Student: Which surface of the target does this antibody Fv cover?

Tutor: A largely helical face of a bacterial DUF5615 domain-containing protein, where aromatic side chains lie among positively charged ones. Every structure, gain, loss and tie we discuss is a computational estimate, not a measurement.

Student: The target sequence is: MKILFDEDVPWKLFRWFPHHDVQSVVGREWGGVKNGALLQLIEQEGFDVFLTGDKNMSDQQRLSGRPFAVLVLSAINWPVIRPHVSKRVAAIESSGPGTVTVVECGEFQKRRR

The starting binder is: VH: EVQLLESGGGLVQPGGSLRLSCAASGFTFSGDFMSWVRQAPGKGLELVSDILSDDKGTATYYSDSVKDRFTISRDDSKNTLYLQMNSLRAEDTAVYYCTVETDDDDVYWGQGTLVTVSS VL: DIQLTQSPSSLSASVGDRVTITCRASQSSSSSDGGEAHWYQQKPGKAPKLLIYRTSTLQSGVPSRFSGSGSGTDFTLTISSLQPEDFATYYCQHIGSGHGTFGGGTKVEIK

This is the structural model for those sequences.
């Protein structure tokens, strides 16, 4: 699959996809591109999956029917994600075009701000 | 204080097998990123294999030069990383290092163990 | 998959010189897979020592004359004022969705 990671996705997650074409918003120099324009770029460049921590991307009514899947991580803190990364990889690999899915990151510790 | 100690190197004939071990002290294996890296005499560093683990599964990588001949594994109860090397060739002659990158972004290297594949 | 071209392969410089080493990842089919690199110093007969974690983070105990920069496919290690103890070979390692592929190394000799 051709997968795009948003700016807020932990970079260590990249290591778990050795058999996919994984690219990032930062690596494409698409940082700061607004969501509407970003979605057009994702479509134009033929990505299969867009992975993000941006909760605004969970709106199925706005995002459904696109030629790529949108997966929204419920957490972006690496220690929270790490214990069950293999399950998140499986969820990404099983995603289909036109879907919007929140990927639950398991049990959360109390958030620290 | 973290230490990594490789062992199991030595002289072996082509087609032979060796098992390398990397014993860790000063930390316990947990979602760490671990690798074997080799350096042939007078040459640069070459990645051999990676292993990543979480609570439910593992992911492994092998360079094309060793794929299907080498197997990386870890035993967390023994705090040890392994490399099983089969069908050894002269070009596998190198110093083999184990490396660990922790969740705290620390990177550790062992001292290396020499593997010599020669008739 | 990712190939790293490290330049120069060797250099000779005087104490006090500014030294720059570059590392370029192949961009071809797999654009900028996370865009990060580690930098290592290796002295003869020793294991490599990490200098720069993840492109620009200086490791504890590493002198401030070492710095790293770059992103995507282009990475740079700089030694701002070369010291006699900096005689070594330096390696970059790409870190990202590919694997920890190493550059070919740069041998730094002190005149």
């Amino acid at each position: 699959m051709k997968i795009l990671f948003d700016e807020d996705v932990p970079w260590k997650l990249f290591r778990w996809f050795p058999h996919h074409d994984v690219q990032s918003v930062v690596g494409r120099e698409w940082g700061g591109v607004k969501n509407g324009a970003l979605l057009q770029l994702i479509e134009q460049e033929g990505f299969d999956v867009f992975l993000t921590g941006d909760k605004n991307m969970s709106d199925q009514q706005r995002l459904s029917g696109r030629p790529f899947a949108v997966l929204v991580l419920s957490a972006i803190n690496w220690p929270v994600i790490r214990p069950h990364v293999s399950k998140r990889v499986a969820a990404i690999e099983s995603s289909g075009p036109g879907t919007v899915t929140v990927v639950e990151c398991g049990e959360f510790q109390k958030r620290r701000r | 204080e973290v230490q990594l100690l490789e062992s199991g190197g030595g002289l072996v004939q082509p087609g032979g097998s060796l098992r390398l071990s990397c014993a860790a002290s000063g930390f316990t294996f947990s979602g760490d990123f671990m690798s074997w890296v080799r350096q042939a005499p007078g040459k640069g560093l070459e990645l051999v294999s990676d292993i990543l683990s979480d609570d439910k599964g593992t992911a492994t990588y092998y360079s094309d030069s060793v794929k299907d001949r080498f197997t990386i594994s870890r035993d967390d109860s023994k705090n040890t990383l392994y490399l099983q090397m089969n069908s050894l060739r002269a070009e596998d002659t190198a110093v083999y290092y184990c490396t660990v990158e922790t969740d705290d972004d620390d990177v550790y290297w062992g001292q290396g163990t020499l593997v010599t594949v020669s008739s | 998959d990712i190939q790293l071209t490290q330049s120069p392969s060797s250099l000779s410089a005087s104490v006090g010189d500014r030294v720059t080493i570059t590392c370029r990842a192949s961009q071809s089919s797999s654009s900028s897979d996370g865009g990060e690199a580690h930098w290592y110093q290796q002295k003869p007969g020793k294991a490599p020592k990490l200098l720069i974690y993840r492109t620009s983070t200086l490791q504890s105990g590493v002198p401030s004359r070492f710095s790293g920069s770059g992103s995507g496919t282009d990475f740079t290690l700089t030694i701002s004022s070369l010291q006699p103890e900096d005689f070594a070979t330096y390696y970059c390692q790409h870190i990202g969705s590919g694997h920890g592929t190493f550059g070919g190394g740069t041998k730094v000799e002190i005149k």

Tutor: Numbering is sequential along each chain, not by an antibody scheme. Binder residues carry VH or VL; all others are the target's.

Student: Does VH F33E/D54K with VL S97I strengthen binding?

Tutor: No, predicted binding gets far weaker, and no reliable pose emerges. Originally VH F33 rests against R15, VL S97 against F14 and V22, and VH D54 hydrogen-bonds to S86 and the V85 and S86 backbone. Lysine cannot accept hydrogen bonds as aspartate does, which may contribute.

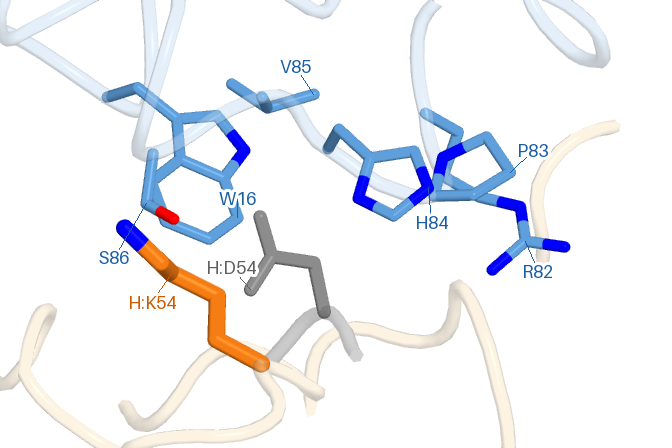
VH D54K laid onto the earlier pose near W16, V85 and S86, with the old side chain gray, the new orange and target residues blue. In every panel, a dashed line is a polar contact in that particular model; a bond that most other predictions lack is treated as absent in the text.

Student: Would VH S53R with VL S31K/G34S hurt how the binder sticks?

Tutor: No, likely no real effect is the prediction. VL S34 settles against F14, but VH R53 only grazes W16, as serine did, and VL K31 trades a faint contact with V22 for one with Q23. The start remains the running best.

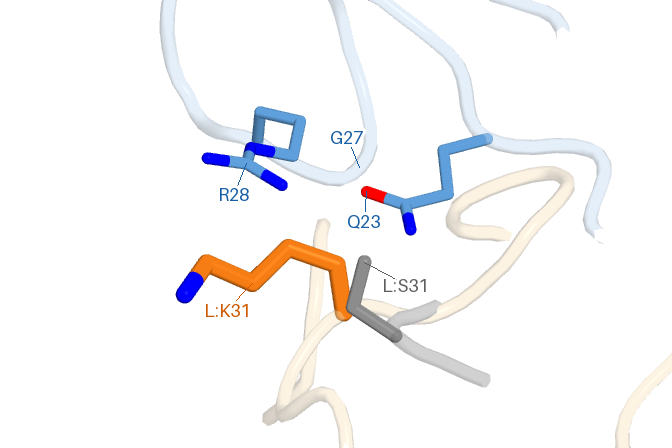
VL S31K with Q23, G27 and R28.

Student: Does VL S31D/Y53S make it a weaker binder?

Tutor: Yes, it is predicted weaker, with no dependable pose. VL S31 only brushes V22, and framework VL Y53 brushes W11 and K12, so these contacts don't explain the loss.

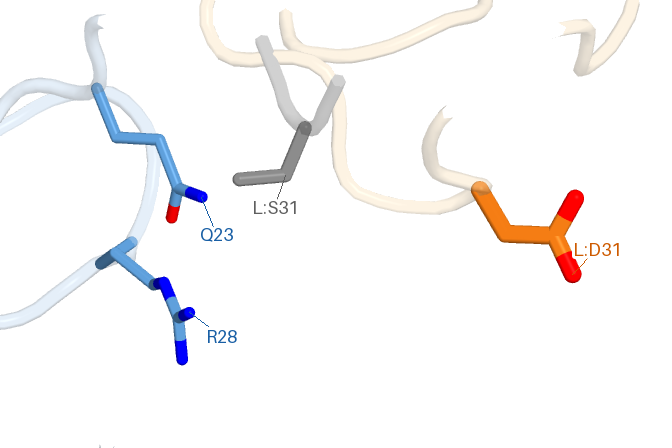
VL S31D laid onto the earlier pose, with Q23 and R28.

Student: Would swapping the running best for VH D54W/D103Y improve our hit?

Tutor: No, it is a large predicted setback, and the mutant cannot be placed confidently. It removes both the hydrogen-bonding carboxylate beside S86 and the one salt-bridged to R82. Bulky aromatics probably substitute poorly at one or both sites.

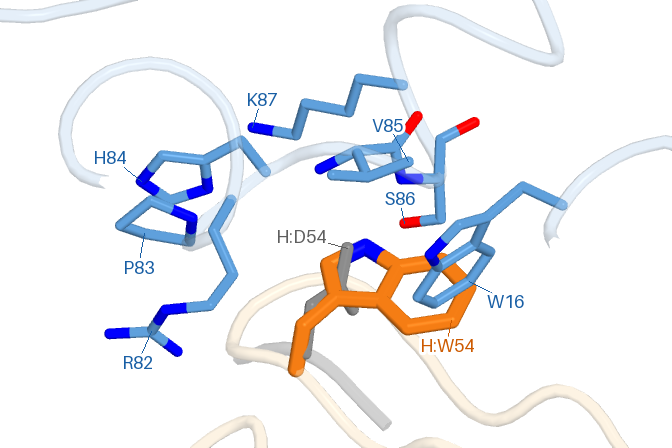
VH D54W laid onto the earlier pose, with W16, P83 and S86.

Student: Does VH S53L/D105Y with VL S32M strengthen binding?

Tutor: No, modelled binding weakens and the pose is uncertain. Both serines have only glancing contacts, so losing the salt bridge from VH D105 to K12 is the likeliest cause.

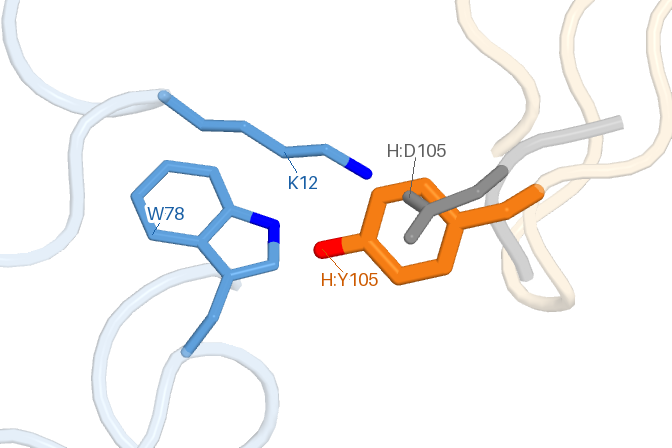
VH D105Y laid onto the earlier pose, with K12 and W78.

Student: Would VH L52W/K56Y with VL I95L hurt binding?

Tutor: No, it is predicted to help, and becomes the running best. In CDR-H2, VH W52 offers R15 and W16 a broad ring in place of leucine. VH Y56 hydrogen-bonds to H84 and lies against H84 and K87, which lysine hardly reached. VL L95 keeps the W11 contact. Elsewhere, VH S30 and VH S53 gain backbone hydrogen bonds to R82, and VH D104 pairs with R111. No single edit can take the credit.

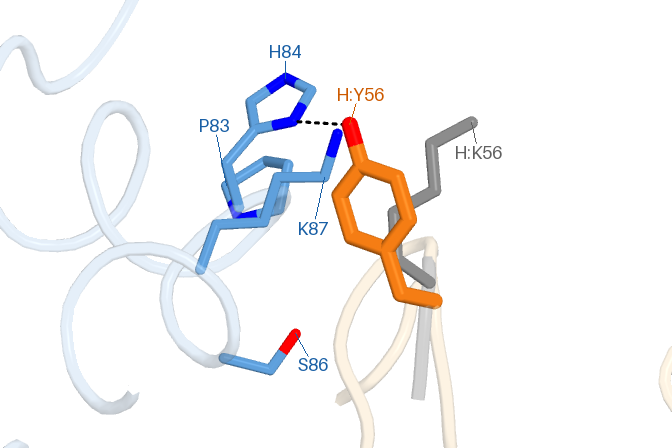
VH K56Y with P83, H84, S86 and K87.

Student: Does VH D32A/G57T make it a weaker binder?

Tutor: No, predicted binding is about unchanged. VH position 32 has no lasting contact either way, and VH T57 only begins to skim W16 and S86. VL contacts with W11 and K12 appear while some VH contacts with R82 and R111 go. Neither edit is kept.

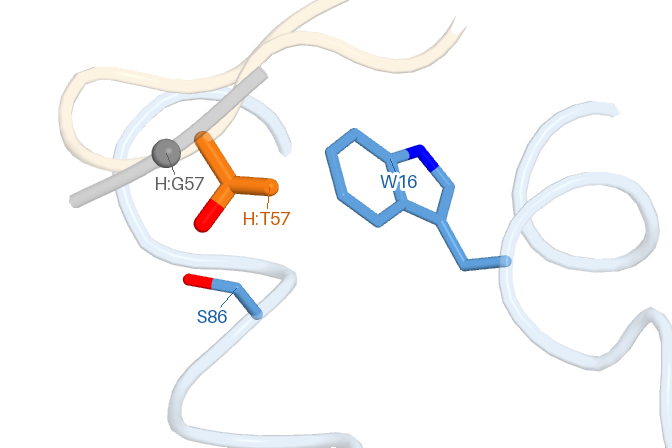
VH G57T with W16 and S86.

Student: Would switching to VH T28E with VL S32F improve our hit?

Tutor: No, it is computed to be a lateral change, and isn't kept. VH E28 gains a backbone hydrogen bond to R111, and VL F32 nestles among residues including F5, W11 and F14, where serine only grazed V22. VH D54 loses its W16 packing, perhaps offsetting this.

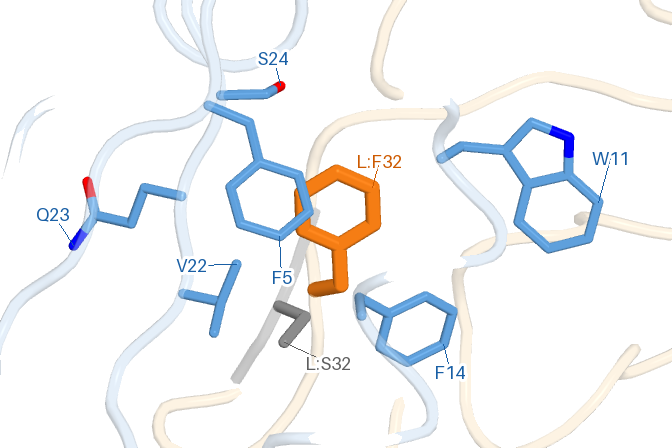
VL S32F with F5, W11, F14 and V22.

Student: Does VH T28N with VL D33S/Y53D strengthen binding?

Tutor: No, predicted binding gets weaker. All the edited positions shed light contacts, including those of VL Y53 with W11 and K12. The damage may be indirect: salt bridges from VH E101 to K12 and VH D104 to R111 disappear.

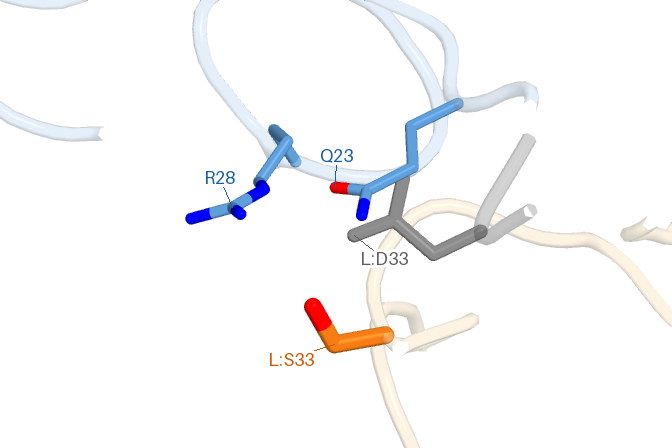
VL D33S with Q23 and R28, the old binder laid onto the new pose.

Student: Would VH F29W/D54E/D104W hurt how it sticks?

Tutor: Yes, it's predicted to hurt badly, leaving no trustworthy pose. VH F29 only skims R112, but VH D104W removes the charge paired with R111. VH D54E keeps its charge, yet may be too long for the hydrogen bonds at V85 and S86.

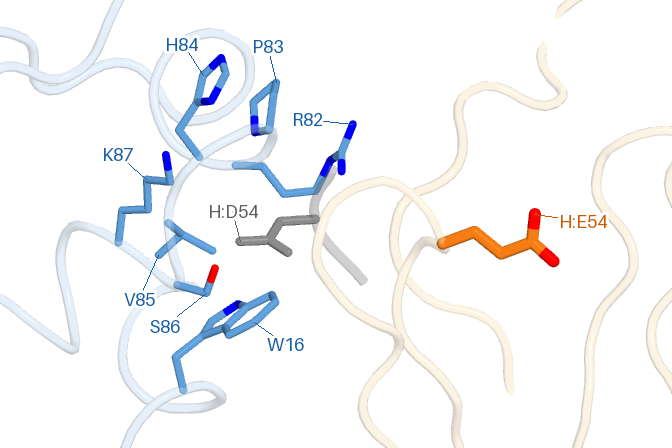
VH D54E laid onto the earlier pose, with W16, V85 and S86.

Student: Does VH G31F/Y56F with VL R54G make it a weaker binder?

Tutor: Yes, far weaker by prediction, with the pose unresolved. VH F56 lacks the hydroxyl that presumably bonds to H84, VL G54 has no side chain to cover W11, and VH F31 adds bulk near R82. Any of these could matter.

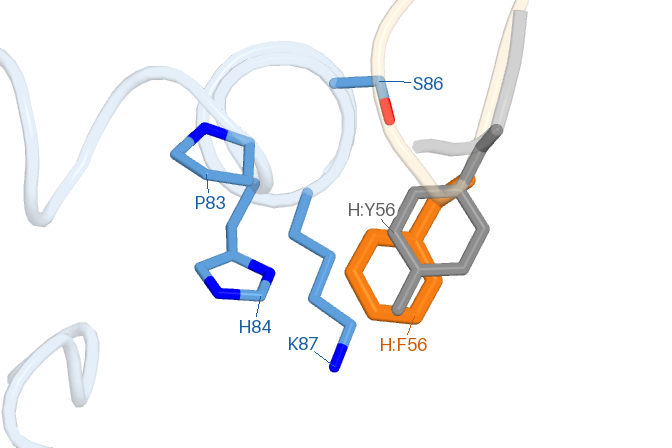
VH Y56F with H84 and K87.

Student: Would swapping to VH G31L/Y56K with VL S29R improve our hit?

Tutor: No, a large setback is predicted. VH L31 gains contact with R82 and P83, and VL position 29 stays unengaged. VH K56 gives up tyrosine's hold on H84 and K87 for S86, and may be repelled by K87. The bonds from VH S30 to R82 and VH D104 to R111 also go.

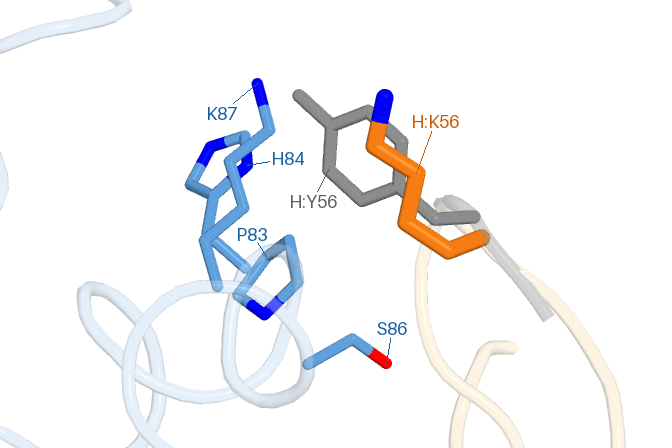
VH Y56K with H84, S86 and K87.

Student: Does VL T55I/G96A strengthen binding?

Tutor: Yes, predicted binding strengthens, making this the running best. VL I55 reaches V26, a hydrophobic pairing that threonine lacked, while VL A96 grazes F14 as glycine did. VL E36 also settles against W11 and V26, and VL G34 bonds backbone to backbone with S24. That closer fit plausibly outweighs the lost salt bridge from VH D104 to R111.

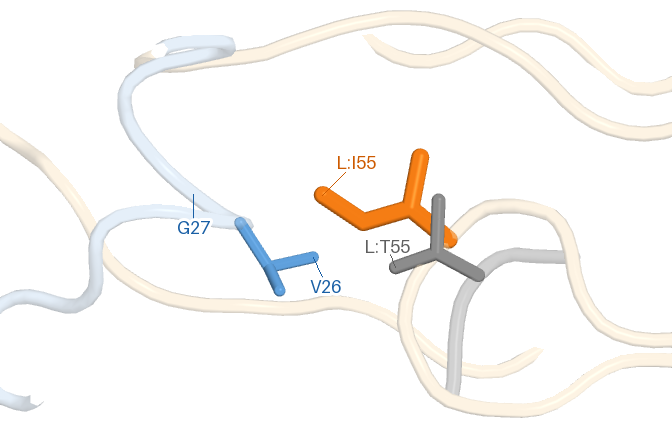
VL T55I with V26 and G27, the old binder laid onto the new pose.

Student: Would VH S30D/F33M/G57T hurt binding?

Tutor: No, it is expected to help, and the mutant becomes the running best. VH D30 keeps the backbone hydrogen bond to R82 and adds a salt bridge. VH M33 takes over phenylalanine's contact with R15, whose salt bridge shifts from VH E101 to VH D50. VH T57 now leans on W16, though this edit also appeared in a neutral mutant, so its share is unclear.

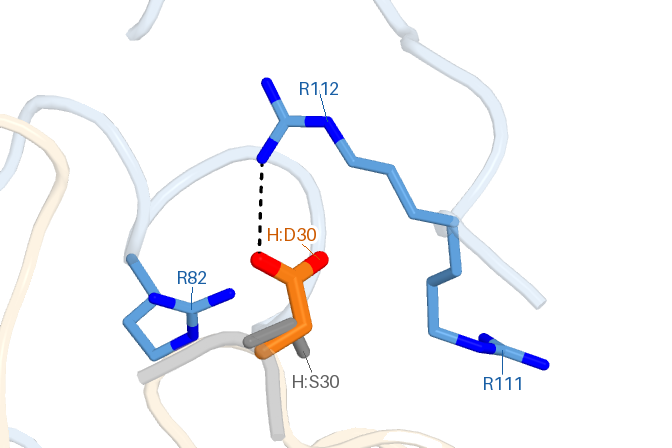
VH S30D with R82, R111 and R112.

Student: Does VH D30E/Y56E make it a weaker binder?

Tutor: Yes, it is modelled as weaker. VH E30 retains the backbone bond to R82 but loses the salt bridge. VH E56 still hydrogen-bonds to H84 and gains a salt bridge with K87, but no longer packs against H84. Shape seems to matter alongside charge.

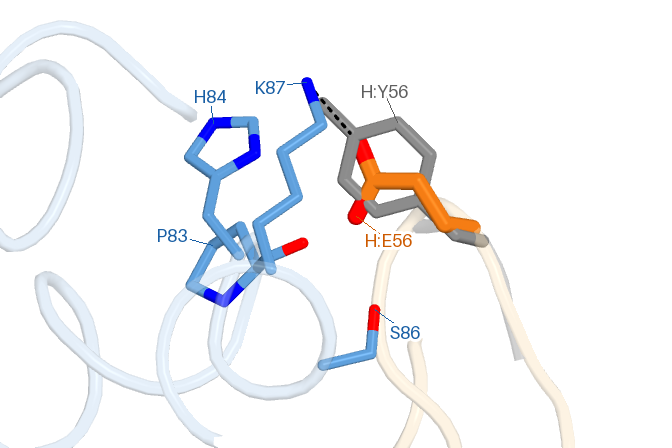
VH Y56E with H84 and K87.

Student: Would swapping to VH W52I with VL G35S improve our hit?

Tutor: No, it is a large predicted setback, without a convincing pose. Isoleucine probably covers R15 and W16 less well than tryptophan. Yet leucine made those contacts at the start, so isoleucine's branching, or the added VL side chain near W11 and G27, may also matter.

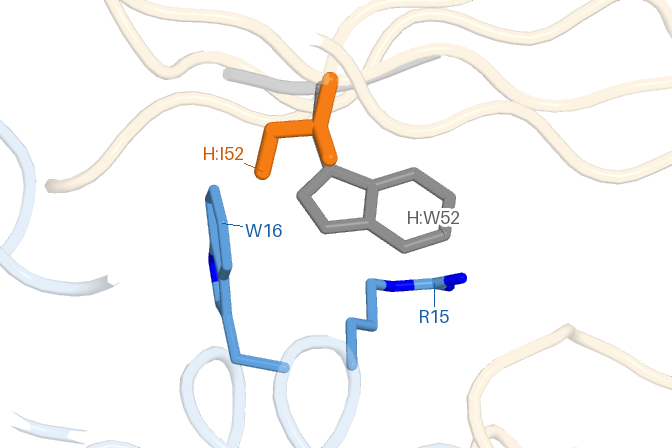
VH W52I laid onto the earlier pose, with R15 and W16.

Student: Which design comes out best overall?

Tutor: The one carrying VH S30D/F33M/L52W/K56Y/G57T and VL T55I/I95L/G96A. It is predicted to bind far better than the start, with a confidently modelled interface.

Its sequence is: VH: EVQLLESGGGLVQPGGSLRLSCAASGFTFDGDMMSWVRQAPGKGLELVSDIWSDDYTTATYYSDSVKDRFTISRDDSKNTLYLQMNSLRAEDTAVYYCTVETDDDDVYWGQGTLVTVSS VL: DIQLTQSPSSLSASVGDRVTITCRASQSSSSSDGGEAHWYQQKPGKAPKLLIYRISTLQSGVPSRFSGSGSGTDFTLTISSLQPEDFATYYCQHLASGHGTFGGGTKVEIK

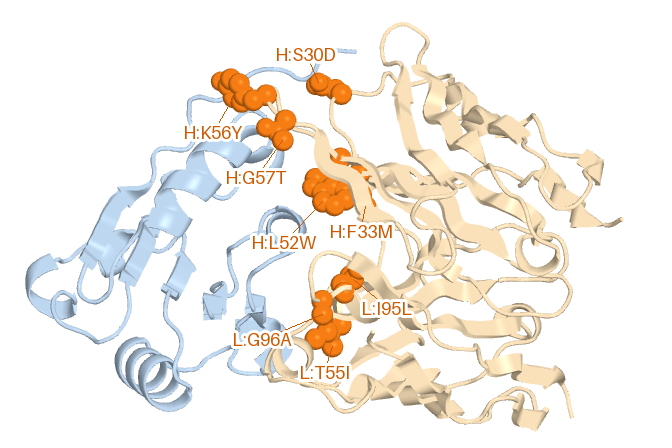
The whole final complex, target pale blue and binder pale orange, with side chains that differ from the start as orange spheres.

Student: What does this target want from a binder?

Tutor: The predictions favor acids facing its positive charges: VH D30 and VH D103 at R82, VH D50 at R15, and VH E101 and VH D105 at K12. In CDR-H2 they favor a broad aromatic at VH 52 against R15 and W16, a short aspartate at VH 54 beside V85 and S86, and tyrosine at VH 56 against H84 and K87. Aliphatic VL I55 and VL L95 suit the V26, W11 and F14 patch, with VL R54 also covering W11.

They disfavor replacing VH D54 or VH Y56, or trading CDR-H3 aspartates for aromatics, and extra packing alone does not assure a gain. Since the edits come in groups, each single-position preference remains an inference.